Engineer: How does a small binder grip a site that combines an exposed strand edge, greasy side chains and a charged rim? This one belongs to acetyl-CoA synthetase.

The target sequence is MWIVETDAILGVNCEEKHRFCVLFIVLMIPKGKEVILGMAKDPDFGPMLMFGLGGIYVEVLKDVAFRIAPIDKREANTMINEIRSFPLLRGVRGEEPADMQSIVDSLVKLSQLVTDFPEIIEMDINPLMVMPIGKGAVAVDCRISVEV

The starting minibinder is SEDEARLIAGLALVYFLEQFGAPRGFRVSLAIFVSPSGDVETGEVDEEFFERYREELRERLRARR

Modelled complex:
């Protein structure tokens, strides 16, 4: 079932006045499992990737995995399995498993993007909506912050 | 320069969209650019939006090799 959201976008908040930001929003959202992929530059290690489930799992429970970019598929897979809420992605109460391969692919793609664009200082995909196995994932909301 | 940052943000967004495959069947997709001075530019993400950045993106990715 598709969920339609009509979020107002006029209130974009770019607190860092020396940064150029772009926000992408999809206004029709497929139903699925919400995950968050992120990147922020670490002063010592460079691009640091982040993965977690959306909502309280990231914000309250701090159930997040980190890796230094670049990563490959093997590393992305270990990253996903590292979060404590991972069983929710396998499906509960008779649900089909989420398309974990799409999450792995998305993490590798994010890794490549931030490597190809060192000007990106911060980025998130929140949420990436993950459908059942074989059905892929859709990036619903993305923020990219650039500094040159 | 601010013009360079805007171009790079647009290129990064187009790269992101091509890699992550934002569903082409979605009728409403928006890009919002916010400059350091607070100027806001919005645009519908359609084929013209991709054409604006496509050649520069290809050149950038080729040079990276």
């Amino acid at each position: 079932m598709w969920i339609v959201e009509t979020d107002a976008i006029l209130g974009v908040n770019c607190e860092e006045k020396h940064r150029f930001c772009v926000l992408f929003i999809v206004l029709m959202i497929p139903k699925g499992k919400e995950v968050i992929l992120g990147m922020a530059k670490d002063p010592d290690f460079g691009p640091m990737l982040m993965f977690g489930l959306g909502g309280i799992y990231v914000e309250v429970l701090k159930d997040v995995a980190f890796r230094i970019a670049p990563i490959d598929k093997r590393e992305a897979n270990t990253m996903i399995n590292e979060i404590r809420s991972f069983p929710l992605l396998r499906g509960v109460r008779g649900e089909e498993p989420a398309d974990m391969q799409s999450i792995v692919d998305s993490l590798v793609k994010l890794s490549q993007l931030v490597t190809d664009f060192p000007e990106i200082i911060e980025m998130d995909i929140n949420p990436l909506m993950v459908m059942p196995i074989g059905k892929g994932a859709v990036a619903v909301d993305c923020r990219i912050s650039v500094e040159v | 320069s601010e013009d360079e940052a805007r171009l790079i943000a647009g290129l990064a967004l187009v790269y992101f969209l091509e890699q992550f495959g934002a569903p082409r069947g979605f009728r409403v997709s928006l890009a919002i650019f916010v400059s350091p001075s607070g100027d806001v530019e919005t645009g519908e993400v359609d084929e013209e939006f991709f054409e604006r950045y496509r050649e520069e993106l290809r050149e950038r990715l080729r040079a990276r090799r």

Analyst: It has to pair backbone hydrogen bonds, cover the nonpolar surface and accommodate the charges. Every structure and outcome discussed here is a computational prediction, not a measurement.

The binder's first strand pairs with target Cys21, Leu23 and Ile25. Its first helix runs from target Phe20 past Phe117 and Leu113 to Lys109, and its second helix reaches target Asp116 and Glu119. Each variant is compared with the baseline, the best design so far.

Engineer: What does Glu2Met/Leu11Phe/Ala12Ile/Val28Leu do?

Analyst: It is predicted to be strongly deleterious. In the baseline, Glu2 meets target Phe20, Val28 meets target Leu27, and Leu11 and Ala12 lie against target Phe117, with Ala12 also reaching Ile120 and Ile144. The variant has no reliable placement. Enlarging two neighbors on the helix may crowd the interface, but no single edit can be blamed.

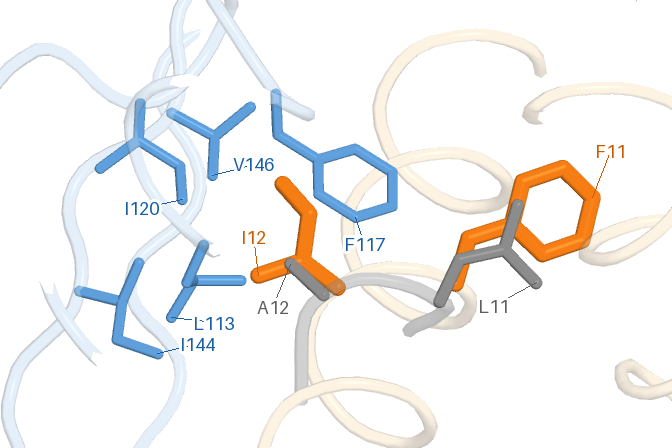
Ala12Ile and Leu11Phe near target Phe117, Ile120 and Ile144, with old side chains gray, new ones orange and target residues blue. Only one of the repeated predictions is pictured each time, with dashes for its possible hydrogen bonds; only those that persist from model to model count as bonds in the text.

Engineer: And Ala5Met?

Analyst: That is predicted to be neutral. Methionine keeps alanine's contact with target Phe20 and extends to Val148, while binder Glu2 loses touch with that phenylalanine. There seems to be room for a longer side chain, but no net benefit, so Ala5 stays.

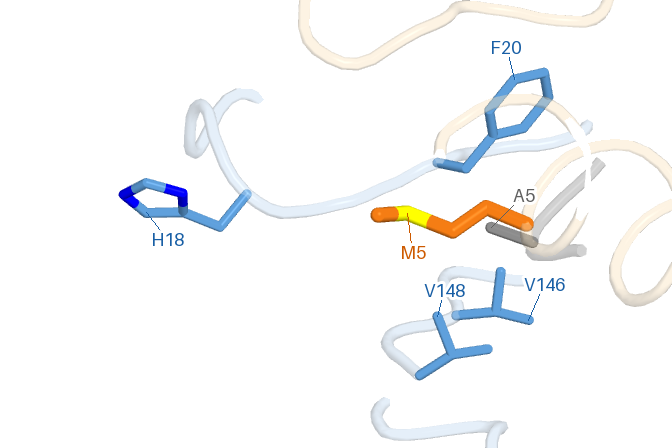
Ala5Met with target Phe20 and Val148.

Engineer: How does Tyr15Met fare?

Analyst: The model makes it less likely to bind. Tyrosine rests against target Leu113, Asp116 and Phe117 and hydrogen-bonds to Asp116. With methionine, the binder's position becomes uncertain. A ring tipped with a hydroxyl probably suits this boundary between nonpolar and charged surface, and methionine offers neither feature.

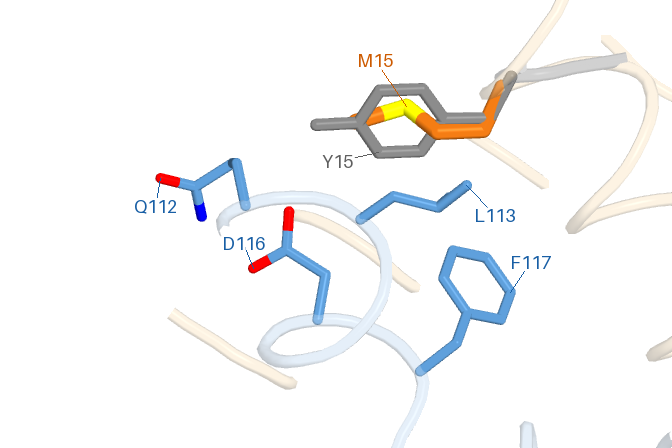
Tyr15Met with target Leu113, Asp116 and Phe117.

Engineer: What about Val28Gly?

Analyst: It is predicted to improve binding, and it becomes the baseline. The loop gives up valine's side-chain contact with target Leu27 but keeps the backbone hydrogen bond to it. The contacts alone don't explain the gain. Glycine may let the loop enter the strand with less strain.

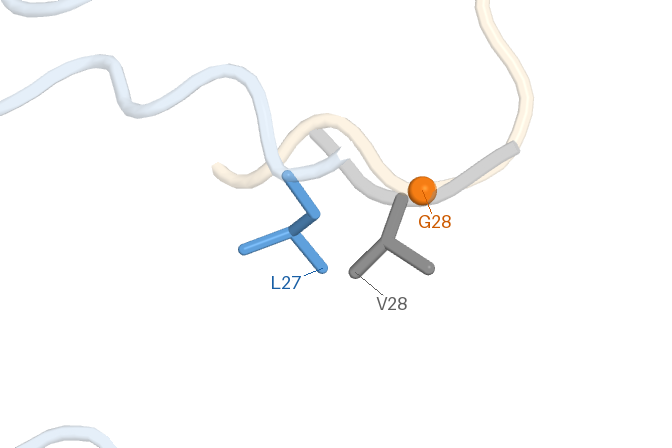
Val28Gly beside target Leu27.

Engineer: What happens with Gln19Leu?

Analyst: Affinity is expected to rise. Leucine preserves glutamine's contact and backbone hydrogen bond with target Lys109, and adds Leu113. Along the helix, binder Ile8 gains target Phe117, Tyr15 gains a hydrogen bond to target Gln112, and Phe16 gains target Phe24, although binder Leu30 loses target Leu27. Leucine plausibly seats the helix better against lysine's hydrocarbon stem and the adjacent leucine. The baseline now carries Gly28 and Leu19.

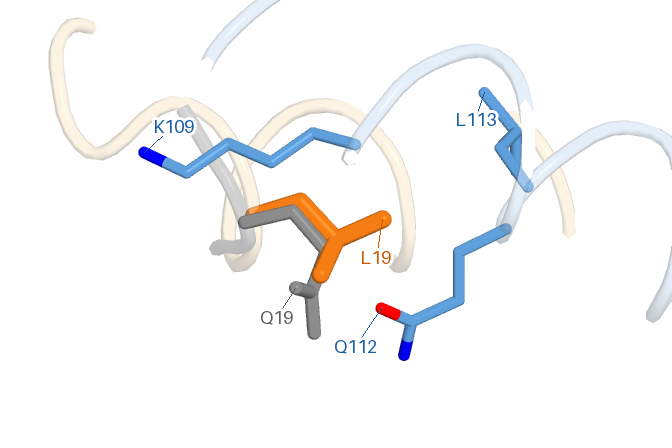
Gln19Leu with target Lys109, Gln112 and Leu113.

Engineer: Does Glu4His change anything?

Analyst: Predicted binding is essentially unchanged. Glutamate only grazes target Val148, whereas histidine makes fuller contact, and binder Val34 loses target Leu10. A contact this peripheral appears to count for little, and the edit is not kept.

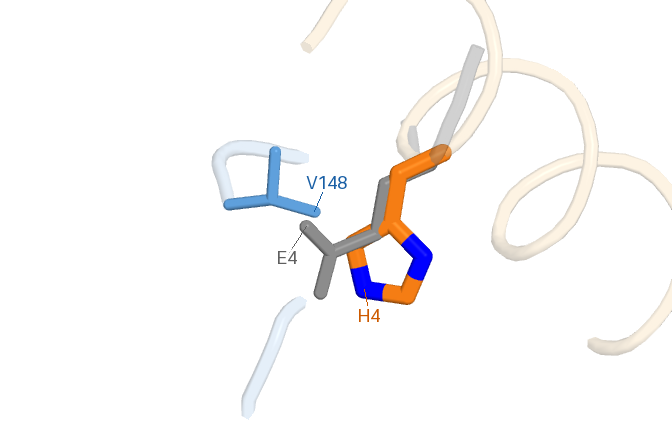
Glu4His beside target Val148.

Engineer: What comes of Ser1Met/Ile8Thr/Phe20Ile/Gly38Arg?

Analyst: It is far less likely to bind, by the model, and no dependable complex emerges. In the baseline, Ile8 covers target Phe117, Glu119 and Val146, and binder Phe20 fits against target Ser106, Lys109 and Ile125. Ser1 skims target Val148, and Gly38 makes a backbone hydrogen bond to target Glu15. Shrinking two nonpolar helix residues could be costly, as could replacing the glycine, but these effects can't be separated.

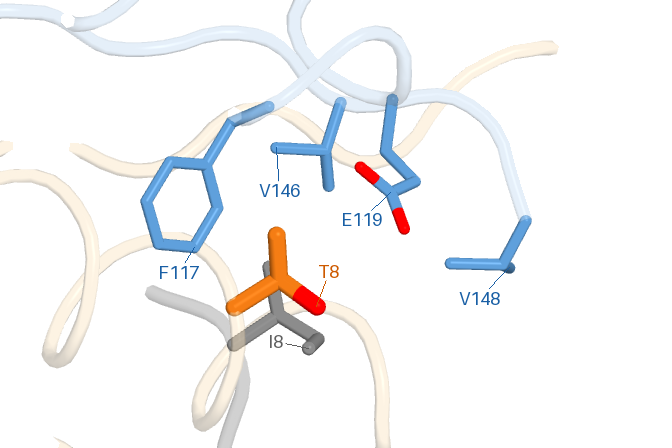
Ile8Thr with target Phe117, Glu119 and Val146.

Engineer: And Arg6Tyr/Ala12Met/Ser37Arg/Gly38Asn?

Analyst: This is predicted to impair binding severely. Arg6 normally lies against target Phe20, Ala12 sits among target Phe117, Ile120 and Ile144, and Ser37 and Gly38 are beside target Glu15. The model cannot place the variant with confidence. Both variants that enlarge Ala12 do badly, which suggests a tight space, but so do both that replace Gly38, and neither position is tested alone.

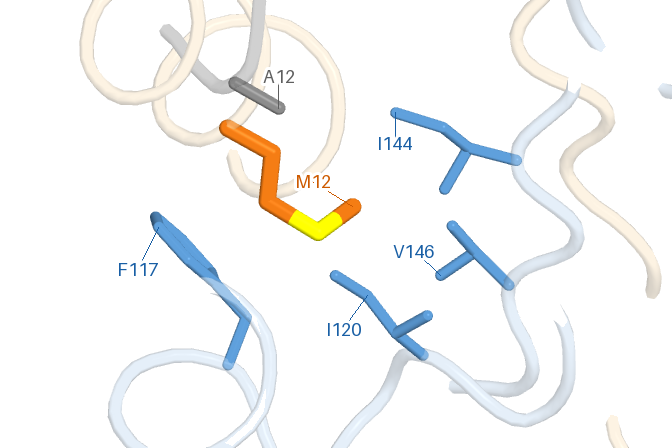
Ala12Met with target Phe117, Ile120 and Ile144.

Engineer: What does Leu11Phe do by itself?

Analyst: It is expected to reduce affinity sharply. Phenylalanine touches target Phe117 just as leucine does, while binder Val34 loses target Leu10 and binder Pro36 loses target His18. These modest changes don't explain so large a drop, though the rigid ring may fit less well. This edit could account for the poor result of the earlier combination containing it, which weakens that evidence about Ala12.

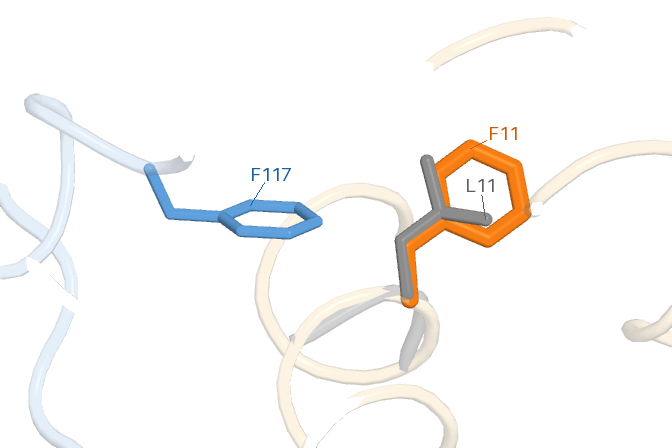
Leu11Phe beside target Phe117.

Engineer: How about Gly28Phe/Ser29Trp/Phe33Asn/Arg60Trp?

Analyst: The prediction is strongly deleterious. Phe28 finds no stable partner, Trp29 gives up serine's contact with target Phe24 and only brushes Ile25, and Asn33 keeps little of phenylalanine's hold on target Phe20 and Val22. Trp60 still meets target Phe117 but lacks arginine's salt bridge to Glu119 and hydrogen bond to the Asp116 backbone.

The binder shifts, and its Leu30 loses the backbone pairing with target Ile25. New contacts, including a salt bridge from binder Arg64 to target Glu119, do not compensate. Disturbed strand pairing is a plausible cause, though no one edit is singled out.

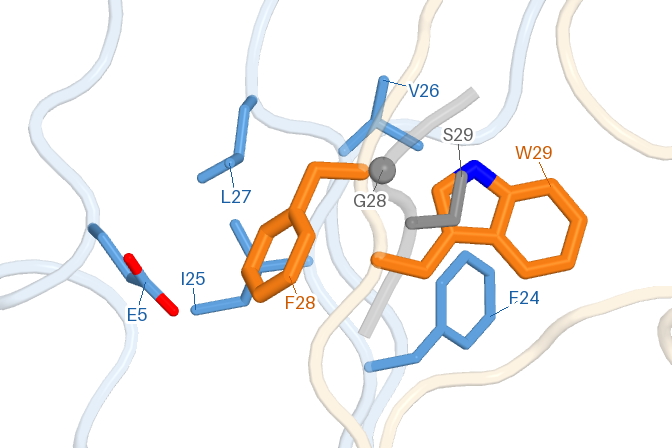
Ser29Trp and Gly28Phe along target Phe24, Ile25, Val26 and Leu27.

Engineer: What is the effect of Val34Met?

Analyst: It comes out neutral in the prediction. The side chain exchanges target Thr6 and Leu10 for Cys14, and the backbone hydrogen bond to target Cys21 persists. With the pairing intact, one nonpolar contact seems to substitute for another. The baseline keeps valine.

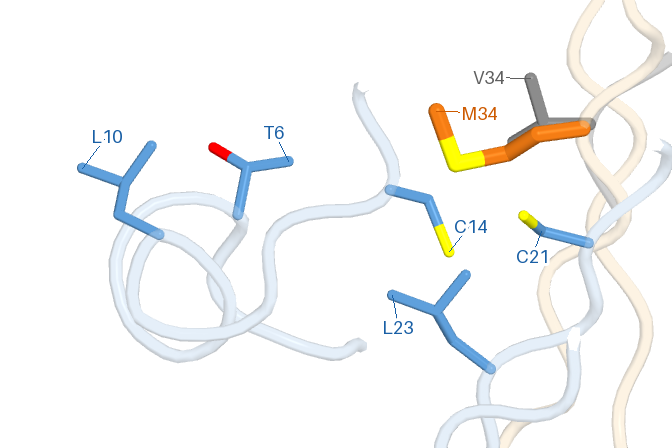
Val34Met with target Thr6, Leu10, Cys14 and Cys21.

Engineer: And Ile32Val?

Analyst: The model finds it about as likely to bind as the baseline, so it is not adopted. Valine retains both the backbone hydrogen bond and the side-chain contact with target Leu23 and adds target Ile9, while binder Val34 loses target Leu10. Both side chains are branched at the beta carbon and suit strands, which may explain the tolerance.

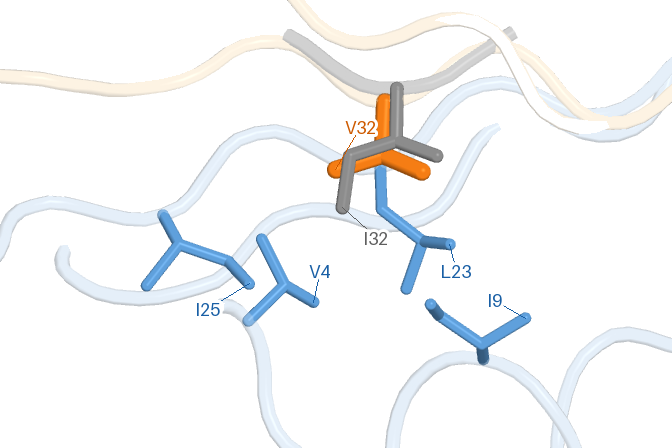
Ile32Val with target Ile9 and Leu23.

Engineer: Where does Phe33Val come out?

Analyst: It is predicted to impair binding. Phenylalanine spans target Phe20 and Val22, but valine reaches only Phe20. The binder moves, and although its Ile8 gains target Val148, its Glu2 loses target Phe20, Leu13 loses target Phe24, and Leu30 loses the hydrogen bond to target Ile25. The large ring appears to help hold helix and strand in position together.

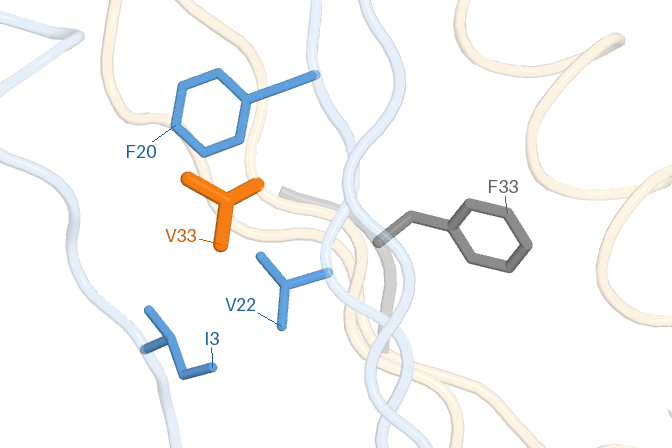
Phe33Val with target Phe20 and Val22, the old binder overlaid on the new pose.

Engineer: What does Leu19Lys do?

Analyst: Affinity is expected to fall. Lysine keeps both interactions with target Lys109 but loses Leu113. The contact from binder Ile8 to target Phe117 and the bond from binder Tyr15 to target Gln112, which arrived with leucine, also disappear, though binder Gly28 firms up its bond to target Leu27. Poorer nonpolar fit is a likely cause, and a positive charge beside the target's lysine may add to it.

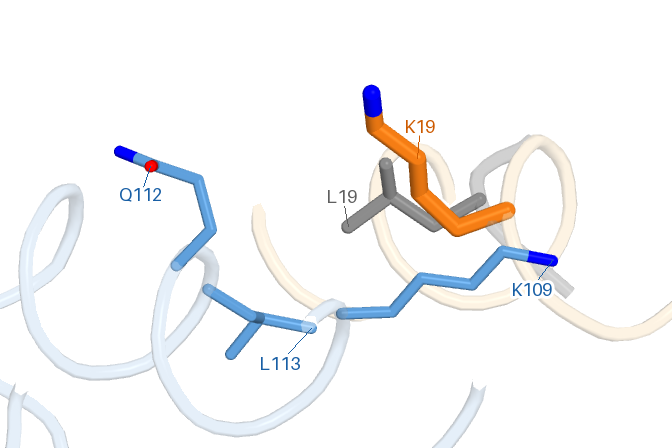
Leu19Lys with target Lys109, Gln112 and Leu113.

Engineer: And Leu19Ile?

Analyst: This is also predicted to be deleterious, so Leu19 stays. Isoleucine maintains the interactions with target Lys109 but misses Leu113, as glutamine and lysine do. Being nonpolar is apparently not enough. Leucine branches farther from the backbone, which may give it the needed reach, and it generally suits a helix better.

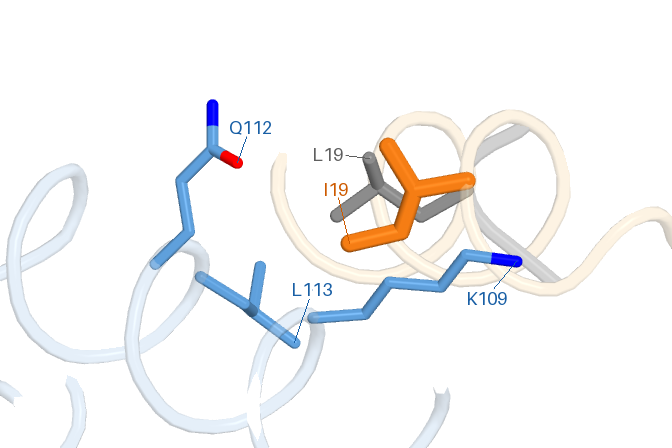
Leu19Ile with target Lys109, Gln112 and Leu113.

Engineer: How does Phe26Pro/Val34Ile/Glu56Arg/Arg60Tyr fare?

Analyst: It is predicted to be beneficial and becomes the baseline. Pro26 gives up phenylalanine's contact with target Val26, but binder Pro23 picks up that residue and binder Ala22 gains target Phe24. Ile34 keeps the backbone bond to target Cys21 and trades Thr6 and Leu10 for Leu23. Position 56 has no lasting target contact before or after.

Tyr60 lies against target Phe117 and Glu119 and hydrogen-bonds to Glu119, in place of arginine's salt bridge and its bond to the Asp116 backbone. Binder Ile8 also gains target Val148. A reshaped loop or tyrosine's fit at the acidic rim could contribute, but the credit belongs to the four edits together.

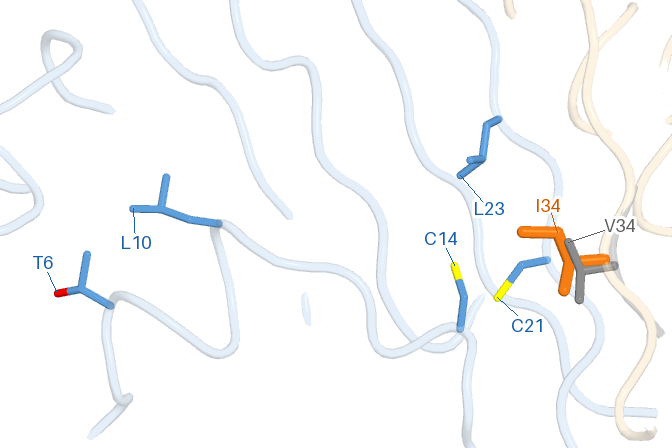
Val34Ile with target Thr6, Leu10, Cys21 and Leu23.

Engineer: Which design is best overall?

Analyst: This one, carrying Gln19Leu/Phe26Pro/Val28Gly/Val34Ile/Glu56Arg/Arg60Tyr. It is far more likely to bind than the starting design, by the model, and its interface is predicted with confidence.

Its sequence is SEDEARLIAGLALVYFLELFGAPRGPRGSLAIFISPSGDVETGEVDEEFFERYRERLREYLRARR

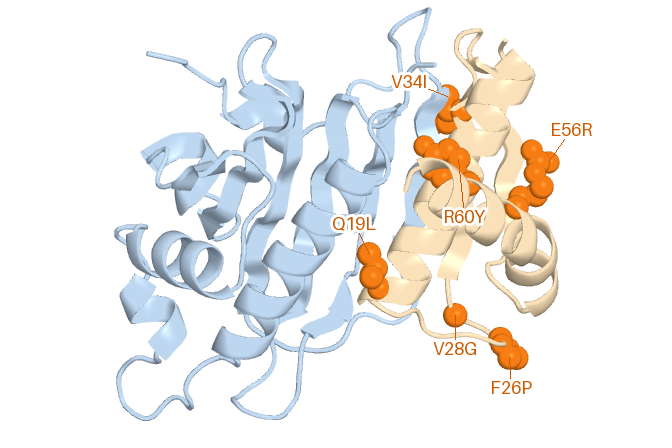
The whole final complex, with the target pale blue, the binder pale orange and side chains that differ from the start as orange spheres.

Engineer: So what does this target want from a binder?

Analyst: The predictions favor a paired strand beside a closely fitted, largely nonpolar helix. Binder positions 30, 32 and 34 bond through their backbones to target Ile25, Leu23 and Cys21, with some latitude among nonpolar side chains at 32 and 34. Glycine is preferred to valine at 28, and a large ring at 33 covers target Phe20 and Val22.

On the helix, the predictions favor leucine at 11 against target Phe117, tyrosine at 15 for its ring and its bond to target Asp116, and leucine at 19 beside target Lys109. Binder Ile8, Ala12, Phe16 and Phe20 fill out the nonpolar face, and Tyr60 and Arg64 meet target Glu119, though none of these is tested alone.

The edits to avoid, by the model, are phenylalanine at 11, methionine at 15, lysine or isoleucine at 19, and valine at 33. Enlarging Ala12 or replacing Gly38 calls for caution, and extra peripheral contact with target Val148 from position 4 or 5 brings no predicted gain.